# Side chains at the interface of a desulfoferrodoxin minibinder

The target is a desulfoferrodoxin ferrous iron-binding domain-containing protein from Alphaproteobacteria.

Target sequence: MQRRLFIKGLVGIAASLSSPGIAMAGGKLEPMQSRFAGSLFYTMEAPGRWAGKEAGHVPMIERSGNMIEVTTGHEMDGYTHYIVKHILLDENLDFVAETMFNPETDAPISTYDISGMTSVLYAVSLCNKHDAWLNRLVL

Starting minibinder: SKELNARVMEVFNNPELRRSFVLFLRKYRKEHKEEFEASGLSEDEVMEVVLDAFLEKKARENQ

Every structure and outcome here comes from prediction rather than measurement.

## Charged contacts along helix 2

Problem: Where does a binder with alanine in place of Lys33 land relative to the starting design?

Solution: Below it, by prediction. Lys33, on the binder's second helix, forms a salt bridge with target Asp77, which small, neutral alanine cannot do. That loss is a plausible cause, though the variant has no reliably modelled pose to confirm it.

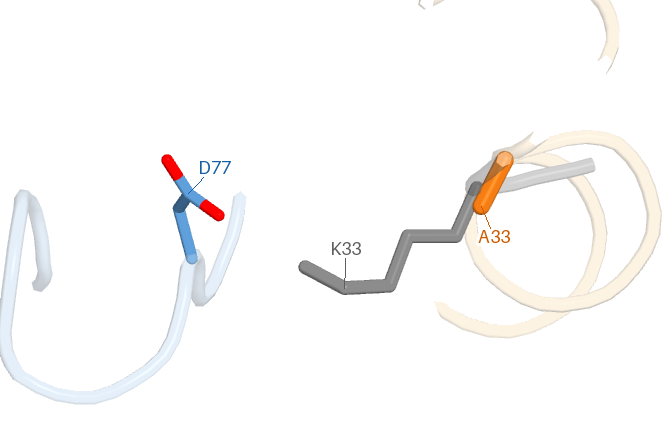
Alanine in place of Lys33 near target Asp77, with the old side chain gray, the new one orange and the target blue. These views use one predicted model apiece and draw its polar contacts as dashes; the text counts only contacts that most of the models share.

Problem: What's the binding outcome of lysine in place of Arg18 plus isoleucine in place of Leu23?

Solution: A predicted reduction. Arg18 pairs with target Glu62 and rests against target Met60 and Thr71, while binder Leu23 touches target Ile109. Both substitutions preserve chemical character but alter shape. The new pose is uncertain, and neither can be blamed alone.

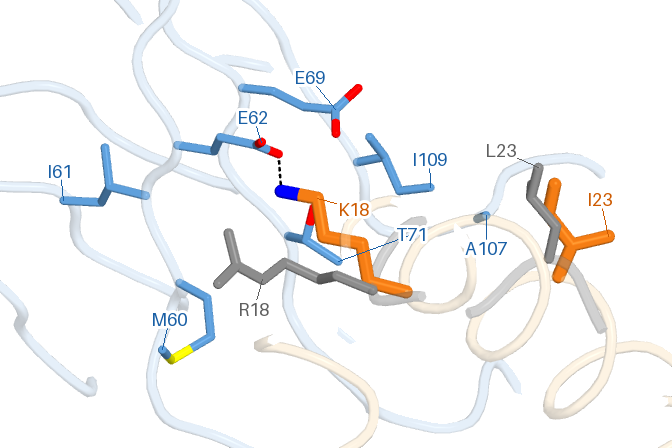
Lysine in place of Arg18 and isoleucine in place of Leu23, with target Met60, Glu62, Thr71 and Ile109.

Problem: Can I order asparagine in place of Arg18 without worrying about losing binding?

Solution: No, predicted binding drops. No dependable pose emerges, but short, uncharged asparagine probably cannot reproduce arginine's reach across target Met60 and Thr71 or its salt bridge to Glu62. The starting sequence remains the best design so far.

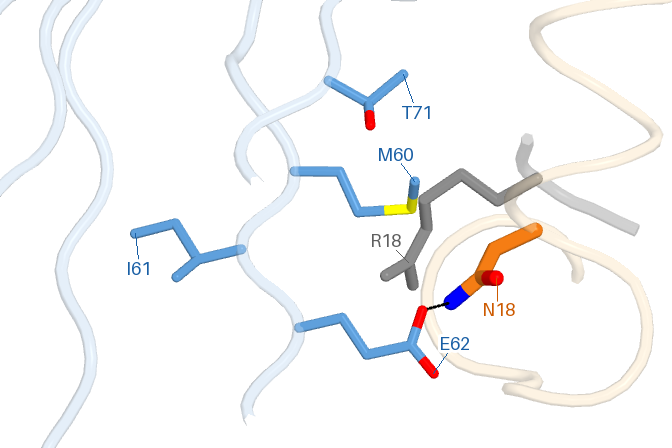
Asparagine in place of Arg18, beside target Met60, Glu62 and Thr71.

## The middle of helix 2

Problem: Where does a variant with proline in place of Arg19 and isoleucine in place of Leu25 land?

Solution: Below the best design so far, as computed. Arg19 bridges to target Glu69 and touches target Ile109; binder Leu25 lies against target His74 and Glu75. Proline removes the charge and tends to disrupt helices, but the pose is unresolved and isoleucine may also contribute.

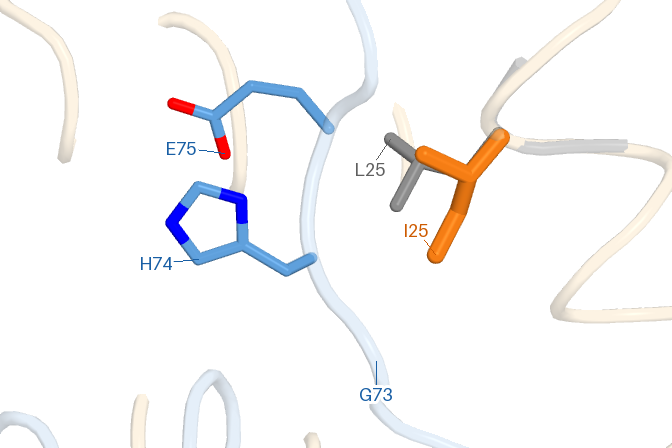
Isoleucine in place of Leu25, laid onto the earlier design's pose near target Gly73, His74 and Glu75.

Problem: What happens to binding with valine in place of Arg26?

Solution: A large predicted improvement. Arg26 hydrogen-bonds to the backbone of the target loop at Glu104, Thr105 and Asp106. Valine gives up those bonds, keeps contact with target Ala107 and adds target Met76. One helical turn away, binder Lys30 now meets Met76 too and hydrogen-bonds to the target backbone at Pro103 and Glu104.

A compact nonpolar residue may fit this spot better while making room for its neighbor to engage the loop. Val26 is carried forward.

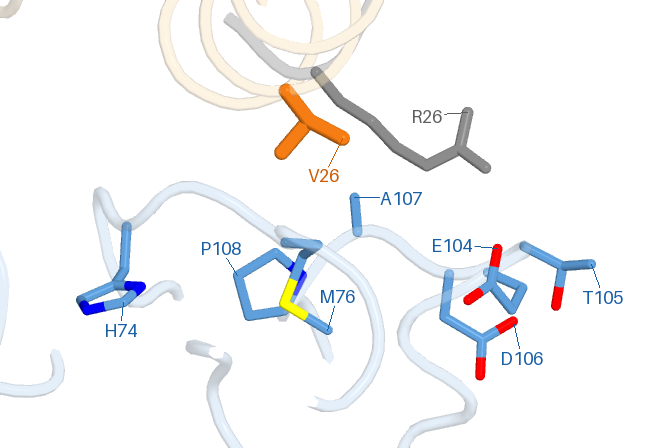
Valine in place of Arg26, with target Met76 and the loop from Glu104 to Pro108.

## Around target Ala55 and Met60

Problem: Can I safely order valine in place of Asn5 together with tryptophan in place of Arg18?

Solution: No, binding is expected to fall sharply. In the best design so far, Asn5 on helix 1 only grazes target Gly52, Glu54 and Ala55. Arg18 has more to lose, since bulky tryptophan cannot replace its salt bridge to target Glu62. That makes it the likelier culprit, although the substitutions come together and give no trustworthy pose.

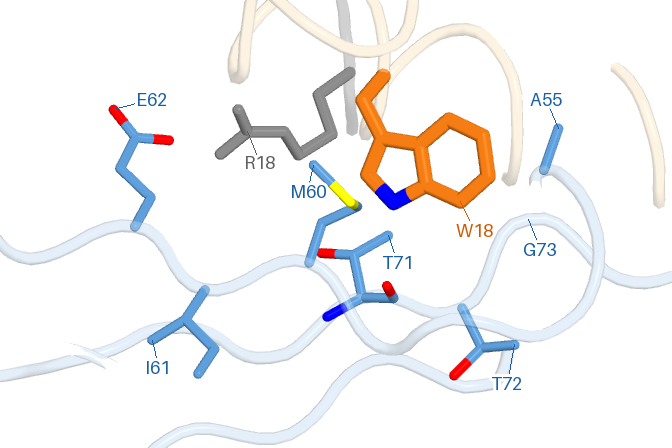
Tryptophan in place of Arg18, laid onto the earlier design's pose beside target Met60, Glu62 and Thr71.

Problem: Where does arginine in place of Asn5, with leucine in place of Val8, land relative to the best design so far?

Solution: Above it in the predictions. Arg5 merely brushes target Gly52, and binder Leu8 sits against target Ala55, as valine did. These contacts do not explain the gain. Both new residues generally favor helices more than their predecessors, so they may steady helix 1. The pair is carried forward.

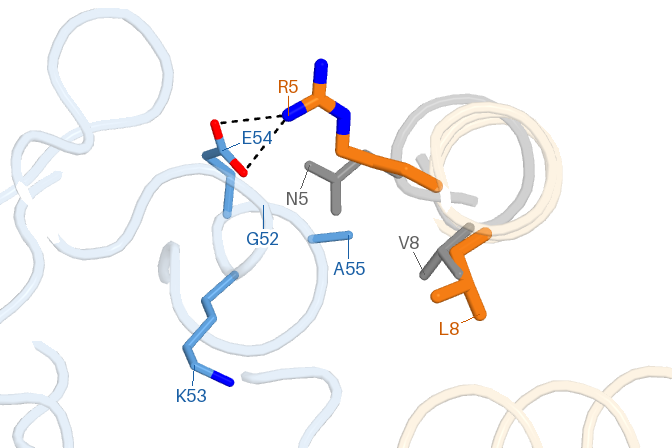
Arginine in place of Asn5 and leucine in place of Val8, along target Gly52 to Ala55.

## Against the target loops at Glu75 and Pro103

Problem: What's the binding outcome of tyrosine in place of Lys30?

Solution: A large computed reduction. Lys30 lies against target Met76 and donates hydrogen bonds to the target backbone at Pro103 and Glu104. A rigid ring probably cannot do both jobs of this flexible chain and its charged tip, though the variant cannot be placed with confidence.

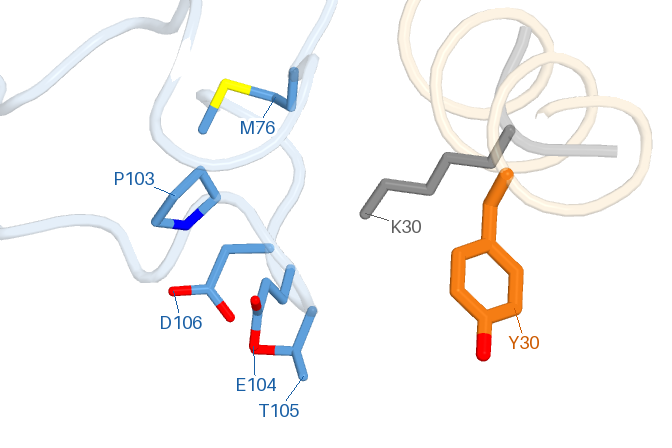
Tyrosine in place of Lys30, near target Met76, Pro103 and Glu104.

Problem: Can I order tyrosine in place of Leu25 and expect to keep binding?

Solution: No, predicted binding drops steeply. Leu25 nestles against target His74 and Glu75, where a larger aromatic side chain may not fit. Without a settled pose, crowding remains an inference.

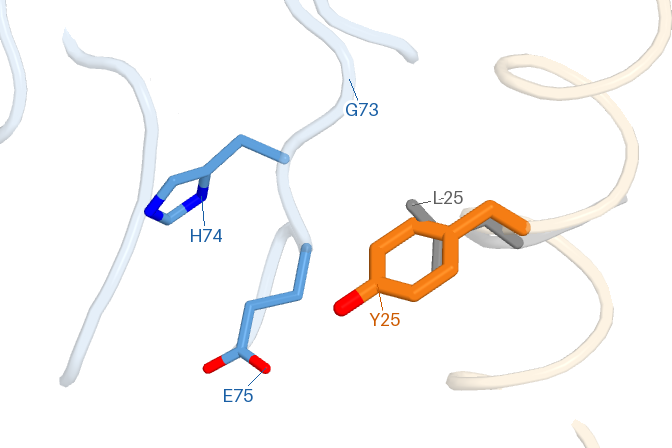
Tyrosine in place of Leu25, beside target Gly73, His74 and Glu75.

Problem: Where does a variant with isoleucine in place of Leu25 and valine in place of Arg29 land?

Solution: Far below the best design so far, as modelled. Binder position 25 shifts from target His74 to Gly73 and Glu75. Binder Val29 still touches Glu75 but cannot keep arginine's salt bridge. Binder Arg18 and Val22 both lose target Thr71, while Glu43 on helix 3 gains polar contacts with target Lys53 and His81.

Both new side chains branch close to the backbone, and together they may change how helix 2 sits.

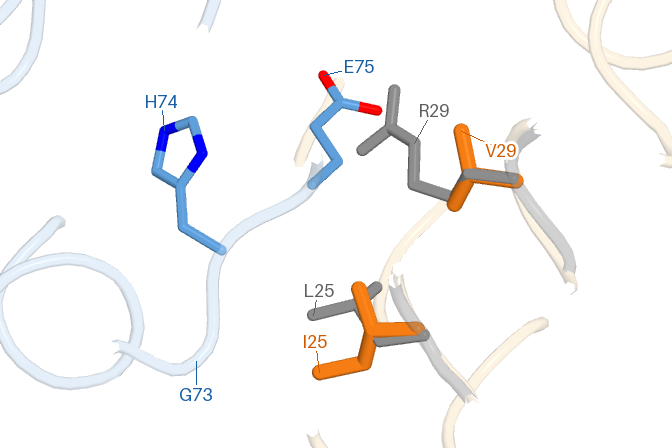
Isoleucine in place of Leu25 and valine in place of Arg29 near target Gly73 to Glu75, with the old binder laid onto the new pose.

## The patch at target Met60 and Gly73

Problem: How does binding respond to tryptophan in place of Phe12?

Solution: With a predicted reduction. Phe12, on helix 1, contacts target Ala55, Met60 and Gly73. Tryptophan keeps the last two and trades packing against Ala55 for a hydrogen bond to its backbone. The bond apparently does not offset the cost of accommodating a larger ring.

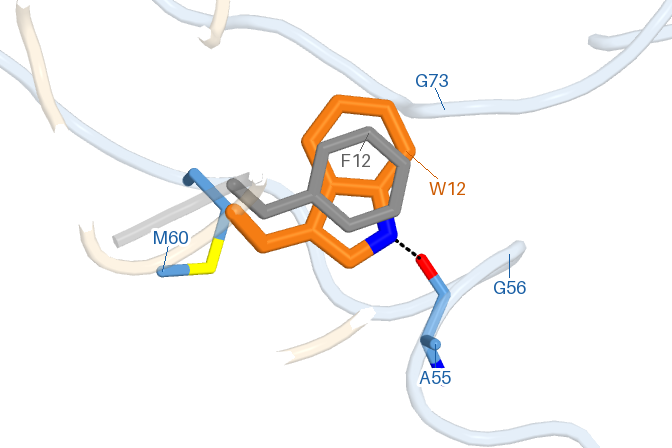
Tryptophan in place of Phe12, among target Ala55, Met60 and Gly73.

Problem: Can I order aspartate in place of Phe12 plus valine in place of Arg18 without risking binding?

Solution: No, a large loss is predicted, with no convincing pose. Both original residues lean on target Met60. Aspartate brings charge to a largely nonpolar patch, and valine removes the salt bridge to target Glu62. Either or both could be responsible.

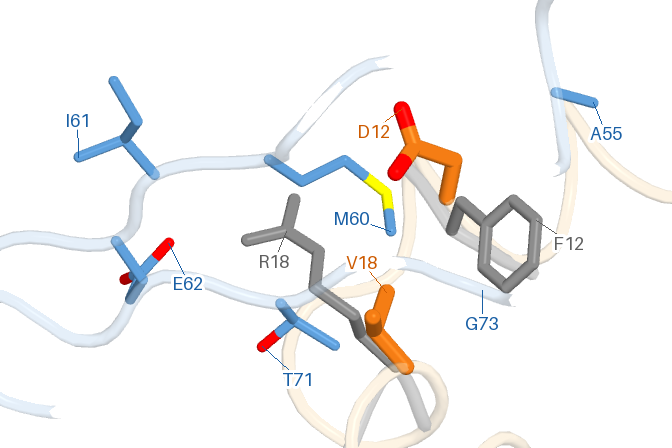
Aspartate in place of Phe12 and valine in place of Arg18, laid onto the earlier design's pose near target Ala55, Met60 and Glu62.

## The binding face of helix 2

Problem: Where does tyrosine in place of Arg29 land relative to the best design so far?

Solution: Below it, by prediction. Tyrosine touches target Glu75 and Asp77 but forfeits arginine's salt bridge to Glu75. Elsewhere, binder Glu43 eases away from Glu75 and pairs with target Lys53, while binder Glu37 approaches the like charge of target Asp77. On balance, this acidic loop seems to prefer a positive partner.

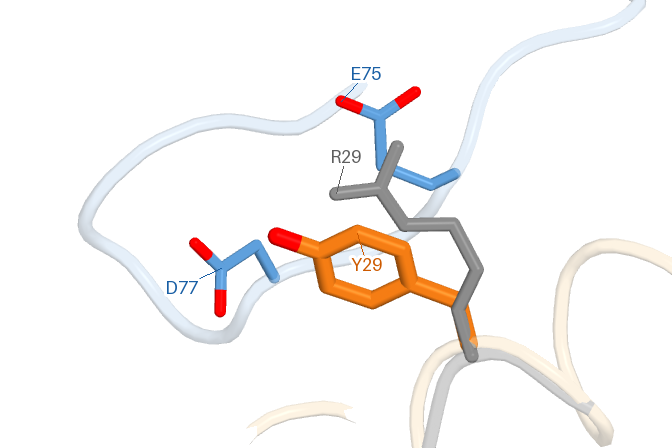
Tyrosine in place of Arg29, beside target Glu75 and Asp77.

Problem: What's the binding outcome of serine in place of Val22?

Solution: A large predicted reduction. Val22 fits among target Thr71, Thr72, Pro108 and Ile109, and serine retains only Ile109. Binder Phe12 also loses contact with target Ala55 and Met60. A smaller, polar residue probably leaves this central site underfilled, with effects that reach helix 1.

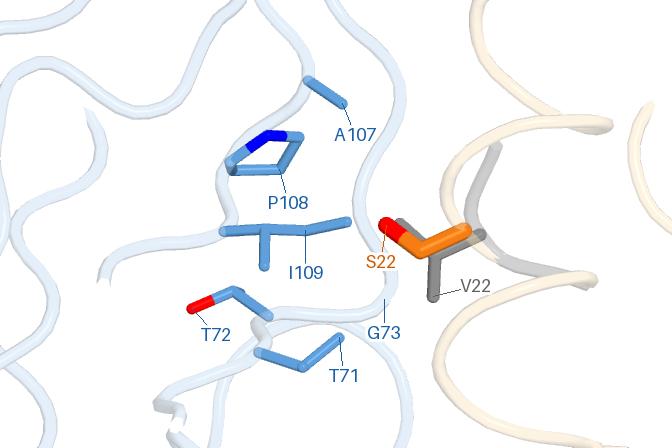
Serine in place of Val22, among target Thr71, Thr72, Pro108 and Ile109.

## Helix 1 and the loop at target Gly73

Problem: Can I order histidine in place of Arg5 without worrying about losing binding?

Solution: Yes, predicted binding holds about steady. Arginine skims target Gly52, and histidine makes similarly faint contact with target Met44, Glu54 and Ala55. Neither appears to contribute much directly. With no clear gain, Arg5 stays.

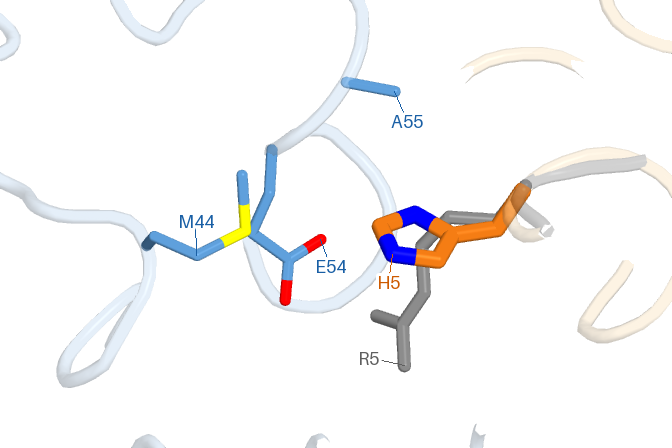
Histidine in place of Arg5 near target Met44, Glu54 and Ala55, with the old binder laid onto the new pose.

Problem: Where does leucine in place of Phe12 land relative to the best design so far?

Solution: Above it, as computed. Leucine keeps target Ala55 and Gly73 while giving up Met60, and binder Arg19 gains contact with target Ile109. Given how tryptophan fares, a smaller hydrophobic side chain may let the helices settle more comfortably. Leu12 is carried forward.

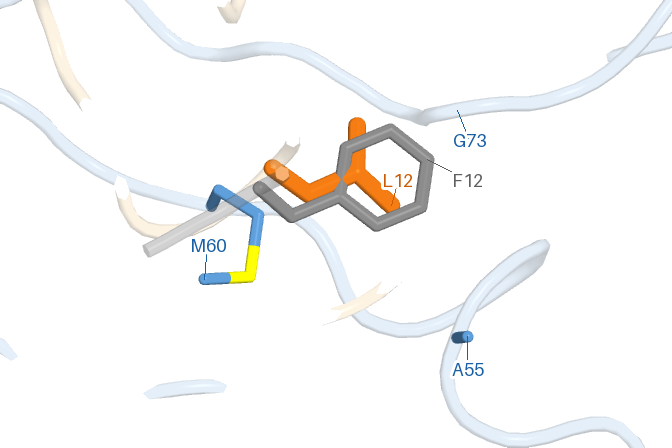
Leucine in place of Phe12, with target Ala55, Met60 and Gly73.

Problem: What happens to binding with glutamate in place of Leu25?

Solution: A modelled reduction. Leucine's packing against target His74 and Glu75 gives way to glancing contacts. Binder Val22 picks up target Gly73, but binder Arg19 loses target Ile109. Glutamate offers less nonpolar surface and may be repelled by target Glu75. Leu25 stays.

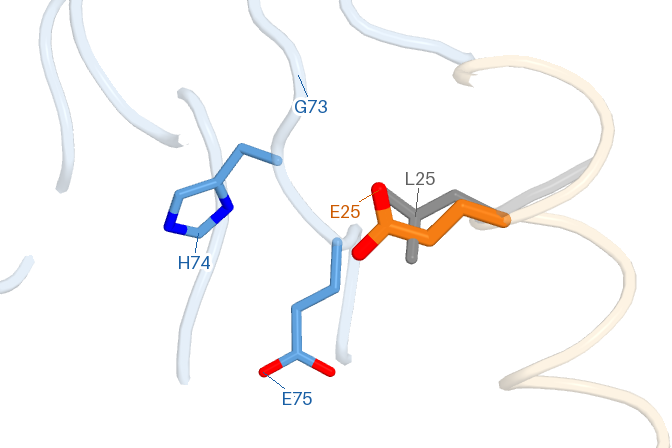
Glutamate in place of Leu25, beside target Gly73, His74 and Glu75.

## The whole interface

The best design overall has arginine in place of Asn5, leucine in place of both Val8 and Phe12, and valine in place of Arg26. It ranks far above the start in the predictions, and its interface is confidently modelled.

Its sequence: SKELRARLMEVLNNPELRRSFVLFLVKYRKEHKEEFEASGLSEDEVMEVVLDAFLEKKARENQ

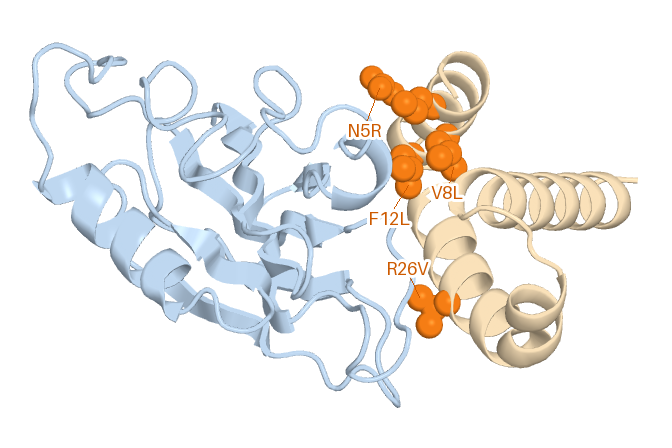
The final complex, with the target pale blue, the binder pale orange and side chains that differ from the start as orange spheres.

For this target, the predictions favor modestly sized hydrophobic side chains through the middle of the interface. On the binder, that means Val22 against target Thr71, Pro108 and Ile109; Val26 against target Met76 and Ala107; Leu25 against target His74 and Glu75; and Leu12 against target Ala55 and Gly73.

Around that center, they favor long, positive side chains. Binder Arg18, Arg29 and Lys33 pair with target Glu62, Glu75 and Asp77, respectively, and binder Lys30 reaches the target backbone at Pro103 and Glu104. Binder Arg19 pairs with target Glu69, though no variant isolates its contribution. Binder position 5, at the rim, accepts arginine or histidine.

The predictions argue against aromatic bulk at binder positions 12 and 25, a small polar residue at 22, a negative charge at 25, and neutral replacements at 18, 29, 30 or 33. Positive charge is not favored everywhere, however: at position 26, compact valine is strongly preferred over arginine, despite arginine's hydrogen bonds.